Designing an antibody Fv against a stress-response A/B barrel protein

The target was the stress-response A/B barrel domain-containing protein from Leifsonia xyli subsp. xyli: MTIRHVVMLKLATEDPSERAEQVARIKAGIESLPAVVPEILSFEVGINALFSGENHDVVLIGDFADAEALQRYVDAPAHREIAGYIRTVVRGRSAVDFEL

The starting binder was an antibody Fv: VH: EVQLQESGPSLVKPSQTLSLTCSVTGDTKDFYDLSWIRKFPGNKLEYMGYIDDERDIFYHPSLKSRISITRDTSKNQYYLQLNSVTTEDTATYYCASDARPVWGAGTTVTVSS VL: DIVLTQSPATLSVTPGDSVSLSCRASQSVGKDLHWYQQKSHESPRLLIKYATKRESGIPSRFSGSGSGTDFTLSINSVETEDFGMYFCQQNKKEPLTFGGGTKLEIK

In silico complex, binder last:
């Protein structure tokens, strides 16, 4: 069963220019992954447009063939690089993984 | 604000398991990432690993066969377990969060007979 | 593994001197290089993140420069509270690594 992986990120910074820079790097890094991680069936990245400071800042929506494919994505070297950056700028993370 | 505090034994015998706890207090809402770092005698620092959920865990390759990092989010506690210790594991152990950033005060562990 | 080589190993100065500490990476880390200070009996304290960005609460006499493989921490007019160990750390590629440190000590 296809798994839809949804992740919402809240940045630690309260400075608007720093937030924009960090969101841009997160988005670019995540969007580079489908080219090198074949497990990704589809990928969307959304940037929060409303209620900054209250809402989360970034959403990632990806589809994977099954839970094992999702785990291989998590373990992929390219993913671990961008996850390493995310871990230094994101104070909060929420996720839902559900079957389609 | 978030505060980190390490706890556990200060003395462990060779071949035993070292177990440490990092307690997280203060503004713990949304707190999700925790790293373990150690400082050897002679001021060498080693990034031992991190956990930011049960599926996204990193261990330093030299430790991978004997290290475990886990958490209990209901207690706001993170755990380090290092099996089969030797005197070379004598160090000051820190927990830290990169995103805040914040470090615990550190706890010194001696491995000795 | 990305090796970070710090030089000099020890730097002896008089308060008021300006100094530069070097960190060289064995391969490019882009801007993903951070500087920590550690005084005796204290935990490490982040000074500079991402090569050049001073952390909140860090005095302006500290500054960072560089990218790629060559990085510098500068301390303009060293104060007595600045003596201690300085480490660079990279987070570009796992395993995350620290440099060997520079000891800043009073002459």
């Amino acid at each position: 069963m296809t798994i839809r992986h949804v992740v919402m990120l809240k940045l630690a910074t309260e400075d608007p220019s720093e937030r924009a820079e960090q969101v841009a790097r997160i988005k670019a890094g995540i969007e580079s992954l489908p080219a090198v991680v074949p497990e990704i069936l589809s990928f969307e990245v959304g940037i929060n447009a409303l209620f900054s400071g209250e809402n989360h800042d970034v959403v990632l929506i990806g589809d994977f063939a099954d839970a094992e494919a999702l785990q291989r994505y998590v373990d992929a070297p390219a993913h671990r690089e961008i996850a390493g950056y995310i871990r230094t700028v994101v104070r909060g993370r929420s996720a839902v993984d559900f079957e389609l | 604000e978030v505060q980190l505090q390490e706890s556990g034994p200060s003395l462990v015998k060779p071949s035993q398991t070292l177990s440490l706890t990092c307690s997280v207090t203060g503004d713990t809402k949304d707190f999700y990432d925790l790293s373990w770092i150690r400082k050897f005698p002679g001021n060498k620092l080693e990034y031992m690993g991190y956990i930011d959920d049960e599926r996204d865990i990193f261990y330093h390759p030299s430790l991978k066969s004997r290290i475990s990092i886990t958490r209990d989010t209901s207690k706001n506690q993170y755990y380090l377990q290092l099996n089969s210790v030797t005197t070379e594991d004598t160090a000051t152990y820190y927990c830290a969060s990169d995103a805040r950033p914040v470090w615990g005060a550190g706890t010194t562990v001696t491995v000795s007979s | 593994d990305i090796v970070l080589t710090q030089s000099p190993a020890t730097l002896s100065v008089t308060p008021g001197d300006s100094v530069s500490l070097s960190c060289r990476a064995s391969q490019s880390v882009g801007k993903d290089l951070h500087w920590y200070q550690q005084k005796s009996h204290e935990s490490p304290r982040l000074l500079i993140k991402y090569a050049t960005k001073r952390e909140s609460g860090i005095p302006s006499r500290f500054s960072g420069s560089g990218s790629g493989t060559d990085f510098t921490l500068s301390i303009n007019s060293v104060e007595t509270e600045d003596f201690g160990m300085y480490f660079c750390q990279q987070n570009k590629k796992e395993p995350l690594t620290f440099g060997g440190g520079t000891k800043l000590e009073i002459k």

Binder residues carry the prefix VH or VL, and unprefixed residues belong to the target. Numbering is sequential along each chain.

The site was an arginine-rich surface, with R25, R80, R87 and T88 on helices and the loop residue V90 leading into a strand bearing R91, G92 and R93. At the start, VH covered much of the stretch from R87 to R93, while VL touched Y85 and T88 and formed salt bridges with E21, R25 and R80. All structures and effects on binding here were computational predictions, not measurements.

Design 1 made the replacements VH Y32E and VH D52I. The tyrosine, in CDR-H1, had lain along V90 to R93 and hydrogen-bonded to the V90 backbone, while the aspartate, in CDR-H2, had only grazed R87. The pair was predicted to stabilize the complex and became the running best. The glutamate bonded to the R93 backbone, the isoleucine packed against R87, and hydrogen bonds appeared from VH S35 to R87 and from VH Y50 to R80. Nonpolar cover for the aliphatic stem of R87 may have helped, though neither replacement was tested alone.

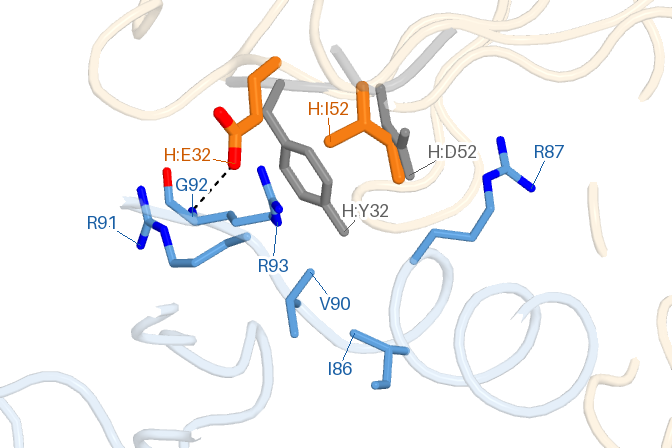
VH Y32E and VH D52I near R87 and V90 to R93, with old side chains gray, new ones orange and target residues blue. The close-ups each come from a single predicted structure, whose polar contacts are dashed; the discussion ignores those that don't recur across predictions.

Design 2 tried VH A99Y and VL K92H. The alanine, in CDR-H3, had rested on T88, and the lysine, in CDR-L3, had brushed E81. These replacements made predicted binding weaker than in the running best. The tyrosine reached V90 and R91 as well as T88, and the histidine stayed marginal, but VH R100 lost its bond to the R91 backbone and VL K49 its salt bridge with E18. The large ring may have displaced its neighbours.

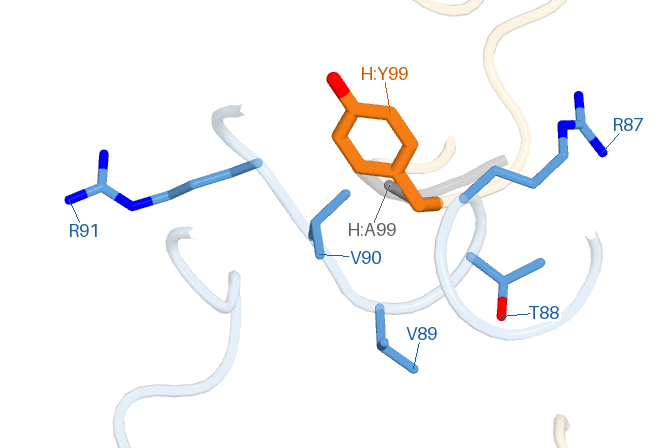
VH A99Y beside T88, V90 and R91.

Design 3 introduced VH F58M and VH D98P. The phenylalanine had scarcely reached R80, and the aspartate, in CDR-H3, had formed a salt bridge with R87. What the pair did was boost predicted binding, and it was carried forward. The methionine remained peripheral, the proline packed against R87 and T88, and VL Y50 settled onto T88. Closer packing, perhaps with a stiffer loop, seems to have outweighed the lost salt bridge.

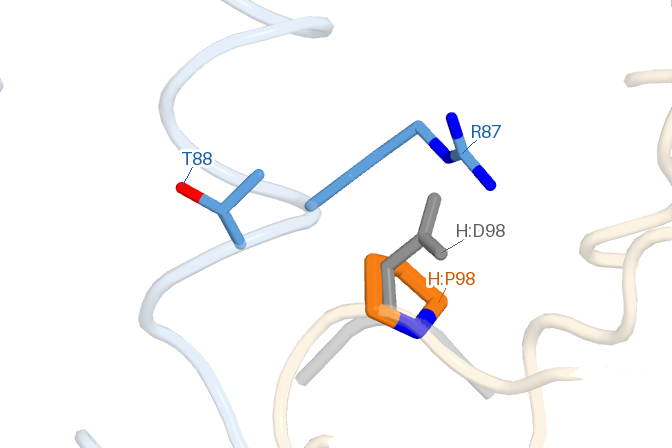
VH D98P beside R87 and T88.

Design 4 combined VH Y50F and VH I52L in CDR-H2. Both old residues had lain against R87, and the tyrosine had also hydrogen-bonded to R80. The modelled complex was greatly destabilized. The phenylalanine still touched R87, but the binder shifted, the leucine moved to V90, G92 and R93, and VH D33 and VH S35 let go of R87. Either the missing hydroxyl or the different branching of leucine could have unseated the loop.

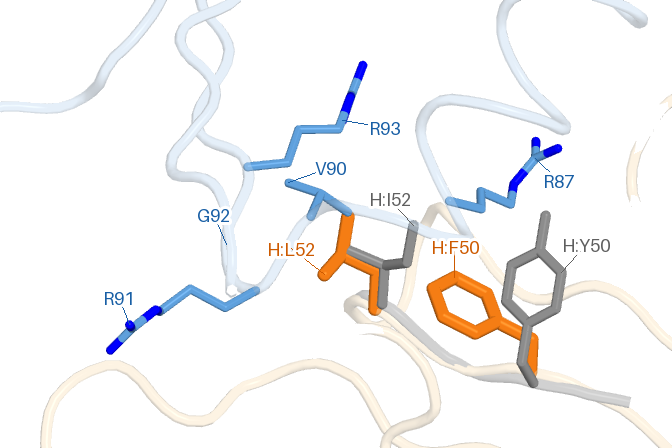
VH Y50F and VH I52L near R87, V90, G92 and R93, with the old binder laid onto the new pose.

Design 5 carried VH D27Y and VH Y50W. The aspartate, in CDR-H1, had paired with R91, and the tyrosine had spanned R80 and R87. The replacements made computed binding much weaker. VH Y27 found no lasting partner, and the tryptophan kept R87 without bonding to R80. The pose shifted, again pulling VH D33 and VH S35 off R87. An aromatic ring alone seemed insufficient at VH position 50, although the lost R91 salt bridge may also have mattered.

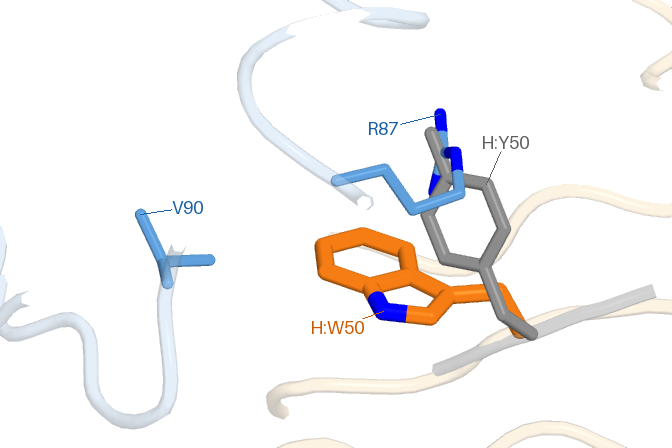
VH Y50W near R87 and V90, with the old binder laid onto the new pose.

Design 6 made the replacements VL D32S and VL Y50H. The aspartate, in CDR-L1, had formed a salt bridge with R25, and the tyrosine, in CDR-L2, had covered Y85 and T88 and hydrogen-bonded to the latter. Their effect, basically, was to reduce predicted binding. The histidine preserved the tyrosine's contacts, but the serine held nothing steadily, and VH P98 came away from R87 and T88. Removing the charge opposite R25 was a plausible cause.

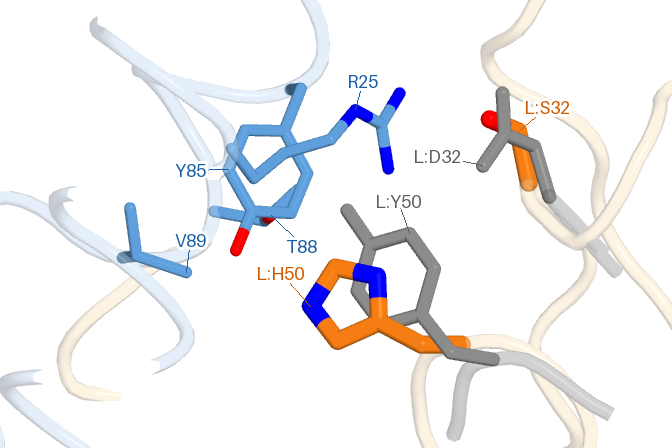
VL D32S and VL Y50H near R25, Y85 and T88.

Design 7 tried VH D56K and VL Y50W. The aspartate, in CDR-H2, had paired with R80, and the tyrosine had engaged Y85 and T88. The outcome was a large predicted destabilization of the complex. The lysine merely skimmed V74, the tryptophan lay on R25 and Y85 without holding T88, and VH Y50 lost its bond to R80. A positive charge probably suited the surroundings of R80 poorly, and the looser hold on T88 may have added to the cost.

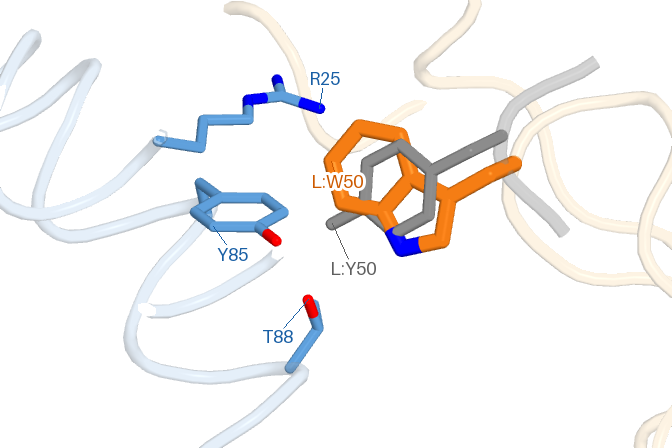
VL Y50W near R25, Y85 and T88.

Design 8 introduced VH A99M and VL E94Q. The alanine had touched T88, and the glutamate, in CDR-L3, had lain against R80 in a salt bridge. Together they made modelled binding weaker. The methionine reached nothing beyond T88, and the glutamine made no stable contact. VH Y50 also released R80, and VH P98 left R87 and T88. Neutralizing a partner of R80 and crowding CDR-H3 were both reasonable explanations.

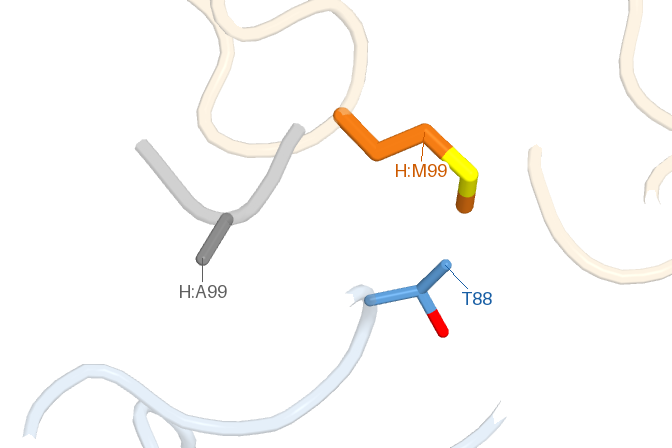
VH A99M beside T88, with the old binder laid onto the new pose.

Design 9 combined VH F31N and VL L96P. The phenylalanine, in CDR-H1, had made no consistent contact, and the leucine, in CDR-L3, had only brushed R87. What these replacements did was boost computed binding, giving a new running best. The asparagine grazed R91 and the proline grazed R87. VH D30 gained packing on R91 and G92, while some contacts disappeared, including a salt bridge from VH D33 to R87. The contacts did not clearly explain the gain, which may have come from loop shape.

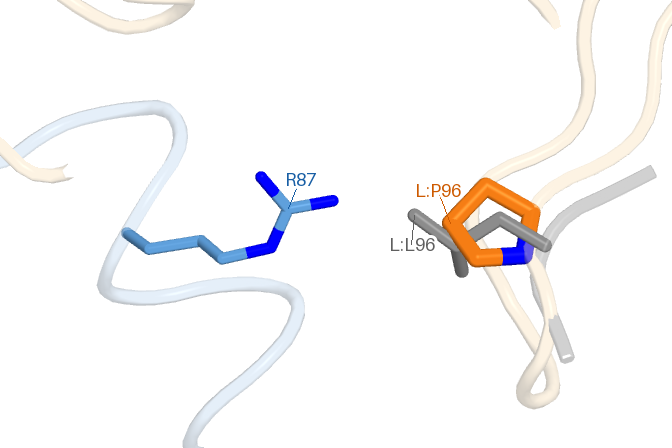
VL L96P near R87.

Design 10 carried VH D33N and VH Y50S. The aspartate, in CDR-H1, had touched R87 and paired with R93, while the tyrosine had linked R80 and R87. The pair was predicted to destabilize the complex severely. In a shifted pose, the asparagine bonded to the backbones of R87 and V90, the serine hardly reached R87, and VH S35 and VH Y47 lost their hydrogen bonds to it. Serine was presumably too short to stand in for tyrosine, despite its hydroxyl.

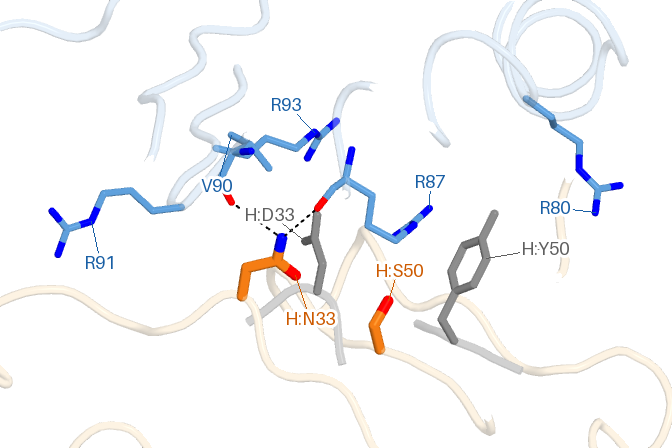
VH D33N and VH Y50S near R80, R87, V90 and R93.

Design 11 made the replacements VH I52E and VL E94W. The isoleucine had packed against R87 and R93, and VL E94 had paired with R80. They made predicted binding far weaker. VH E52 formed a salt bridge with R93 but left R87, as did the hydrogen bonds from VH S35 and VH Y47, and the tryptophan found no steady partner. The new charge pair apparently could not repay the losses at R80 and R87.

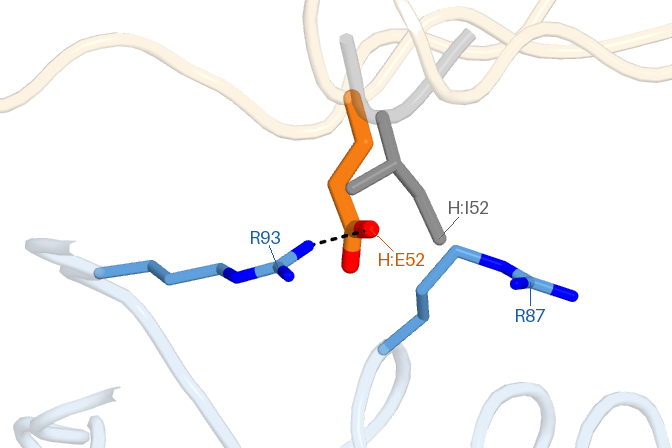
VH I52E near R87 and R93.

Design 12 tried VH I52D and VH D53S. The isoleucine had touched R87 and R93, whereas VH D53 had no persistent contact in the running best. Their effect was to reduce modelled binding sharply. Both new residues engaged R93, the aspartate through a salt bridge and the serine through a hydrogen bond. R87 gained a bond from VH Y50 but again lost those from VH S35 and VH Y47. This suggested that an acid at VH position 52 favored R93 at the expense of R87.

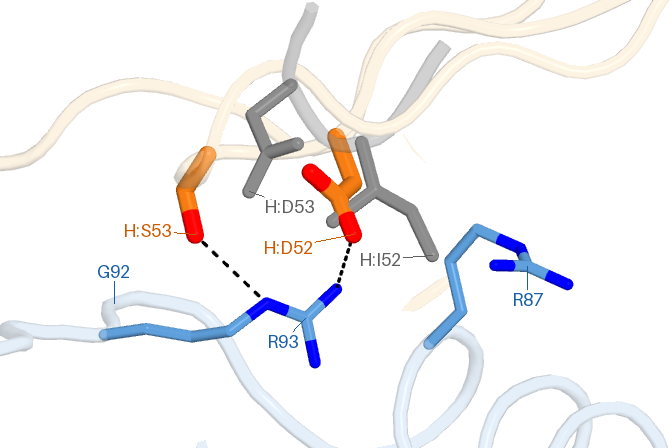
VH I52D and VH D53S near R87, G92 and R93.

Design 13 introduced VH A99S and VL N91T. The alanine had nestled against T88, V89 and V90, and the asparagine, in CDR-L3, had hydrogen-bonded to R87 and the G84 backbone. The computed complex was strongly destabilized. The serine kept the alanine's contacts and added a bond to the V90 backbone, but the threonine made no lasting contact and VH P98 left T88. Loss of the asparagine's amide seemed the likelier cause, though the pairing left that unproven.

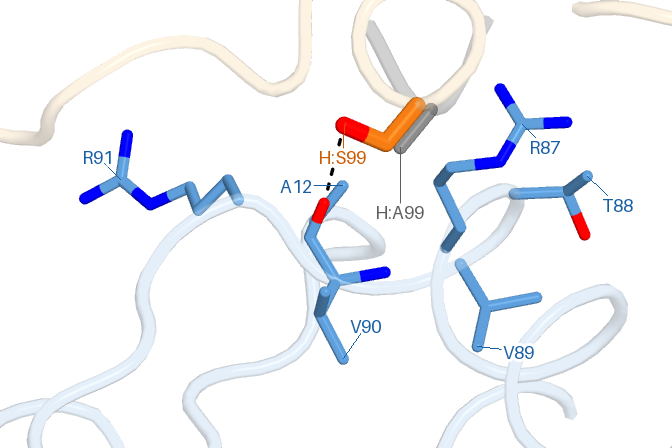
VH A99S beside T88, V89 and V90.

Design 14 combined VH A99F and VL K92N. The alanine had sat against T88 to V90, and the lysine had been at the edge of E81. The replacements made expected binding weaker. The phenylalanine spread over A12, T88, V90 and R91, and the asparagine stayed marginal, while VH D30 lost G92 and VL E94 its salt bridge with R80. As with tyrosine and methionine, bulk here appeared to cost contacts elsewhere.

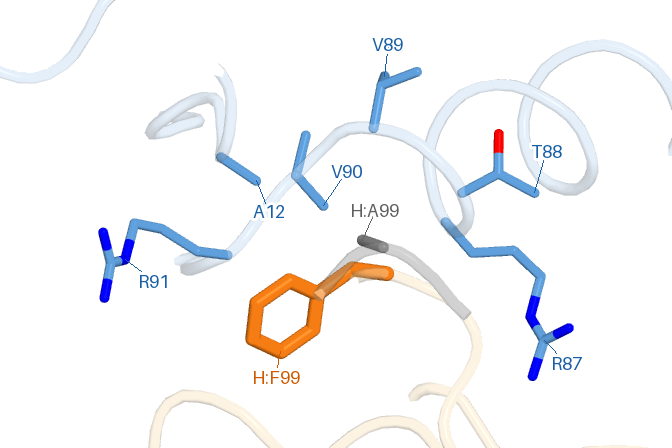
VH A99F near A12, T88, V90 and R91.

Design 15 carried VH M58F and VH R100E. The methionine had grazed R80, and the arginine, in CDR-H3, had sat near the like charge of R91. What the pair did was reduce predicted binding. The phenylalanine remained peripheral, and the glutamate scarcely met R91, forming no salt bridge. VH P98 and VH A99 both came off T88, so a disturbed CDR-H3 may have outweighed any relief of repulsion.

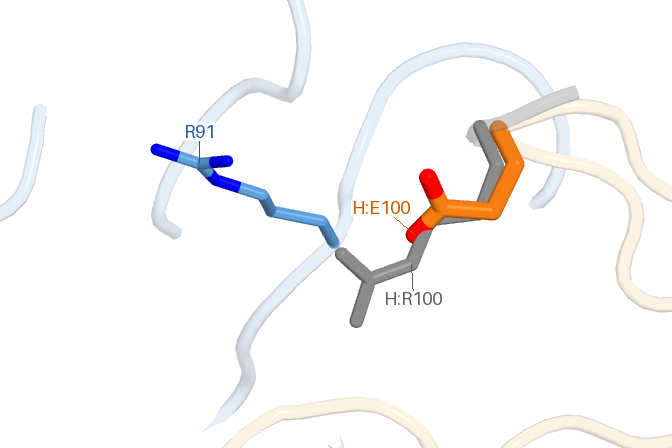
VH R100E near R91.

Design 16 made the replacements VH Y50D and VH R100H. The tyrosine had held R80 and R87, and the arginine had been close to R91. The outcome was a much less stable modelled complex. The aspartate formed a salt bridge with R87 but had no bond to R80, the histidine touched nothing consistently, and VH A99 lost T88, V89 and V90. Charge matching seemed a poor substitute for the tyrosine's reach and the packing of CDR-H3.

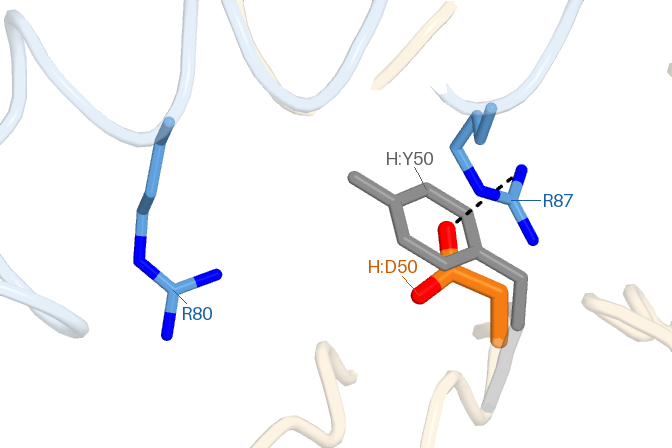
VH Y50D near R80 and R87.

Design 17 tried VH D33W and VH Y50F. The aspartate had contacted R87 and paired with R93, and the tyrosine had bonded to R80 while lying on R87. The pair made computed binding much weaker. The tryptophan covered I86, R87, V90 and R93, and the phenylalanine kept R87, but the bond to R80 was gone, as was that from VH S35 to R87. The added nonpolar surface apparently did not compensate for these polar contacts.

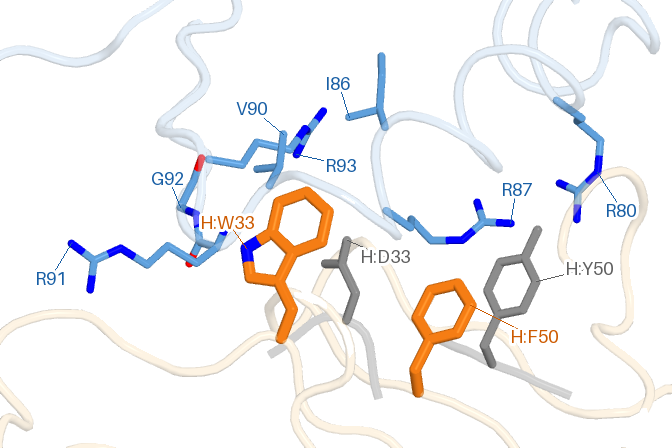
VH D33W and VH Y50F near R80, I86, R87, V90 and R93.

The overall best was design 9, predicted to bind far better than the start. It carried VH F31N, VH Y32E, VH D52I, VH F58M, VH D98P and VL L96P.

Its sequence was: VH: EVQLQESGPSLVKPSQTLSLTCSVTGDTKDNEDLSWIRKFPGNKLEYMGYIIDERDIMYHPSLKSRISITRDTSKNQYYLQLNSVTTEDTATYYCASPARPVWGAGTTVTVSS VL: DIVLTQSPATLSVTPGDSVSLSCRASQSVGKDLHWYQQKSHESPRLLIKYATKRESGIPSRFSGSGSGTDFTLSINSVETEDFGMYFCQQNKKEPPTFGGGTKLEIK

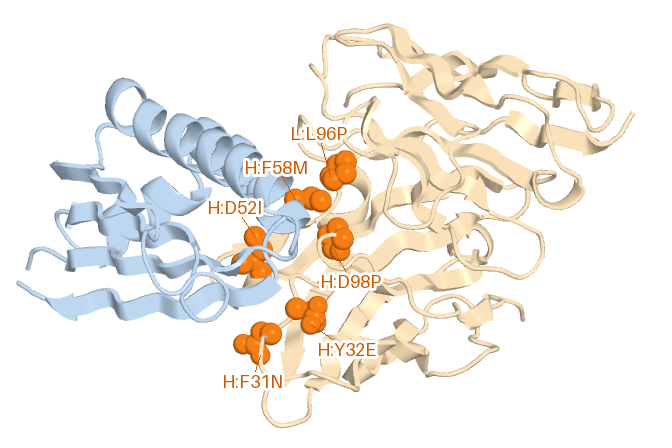
The whole final complex, with the target pale blue, the binder pale orange and side chains that differ from the start as orange spheres.

The predictions favored a binder that enclosed R87 with packing from VH D33, VH Y50 and VH I52 and with neutral hydrogen bonds from VH S35, VH Y47 and VL N91. They favored acids facing the surrounding arginines: VH D56 and VL E94 at R80, VL D32 at R25 and VH D33 at R93. Around T88 they preferred the compact VH P98 and VH A99, together with a hydrogen bond from VL Y50.

Because replacements came in pairs, the preference at any single position remained an inference. The most consistent was for tyrosine at VH position 50, offering a ring to R87 and a hydroxyl to R80, since every design that replaced it was predicted to bind far more weakly. The predictions also argued against acids at VH position 52, bulky side chains at VH position 99, removing the acids that faced R80, and gaining a new salt bridge at the cost of the hydrogen bonds around R87.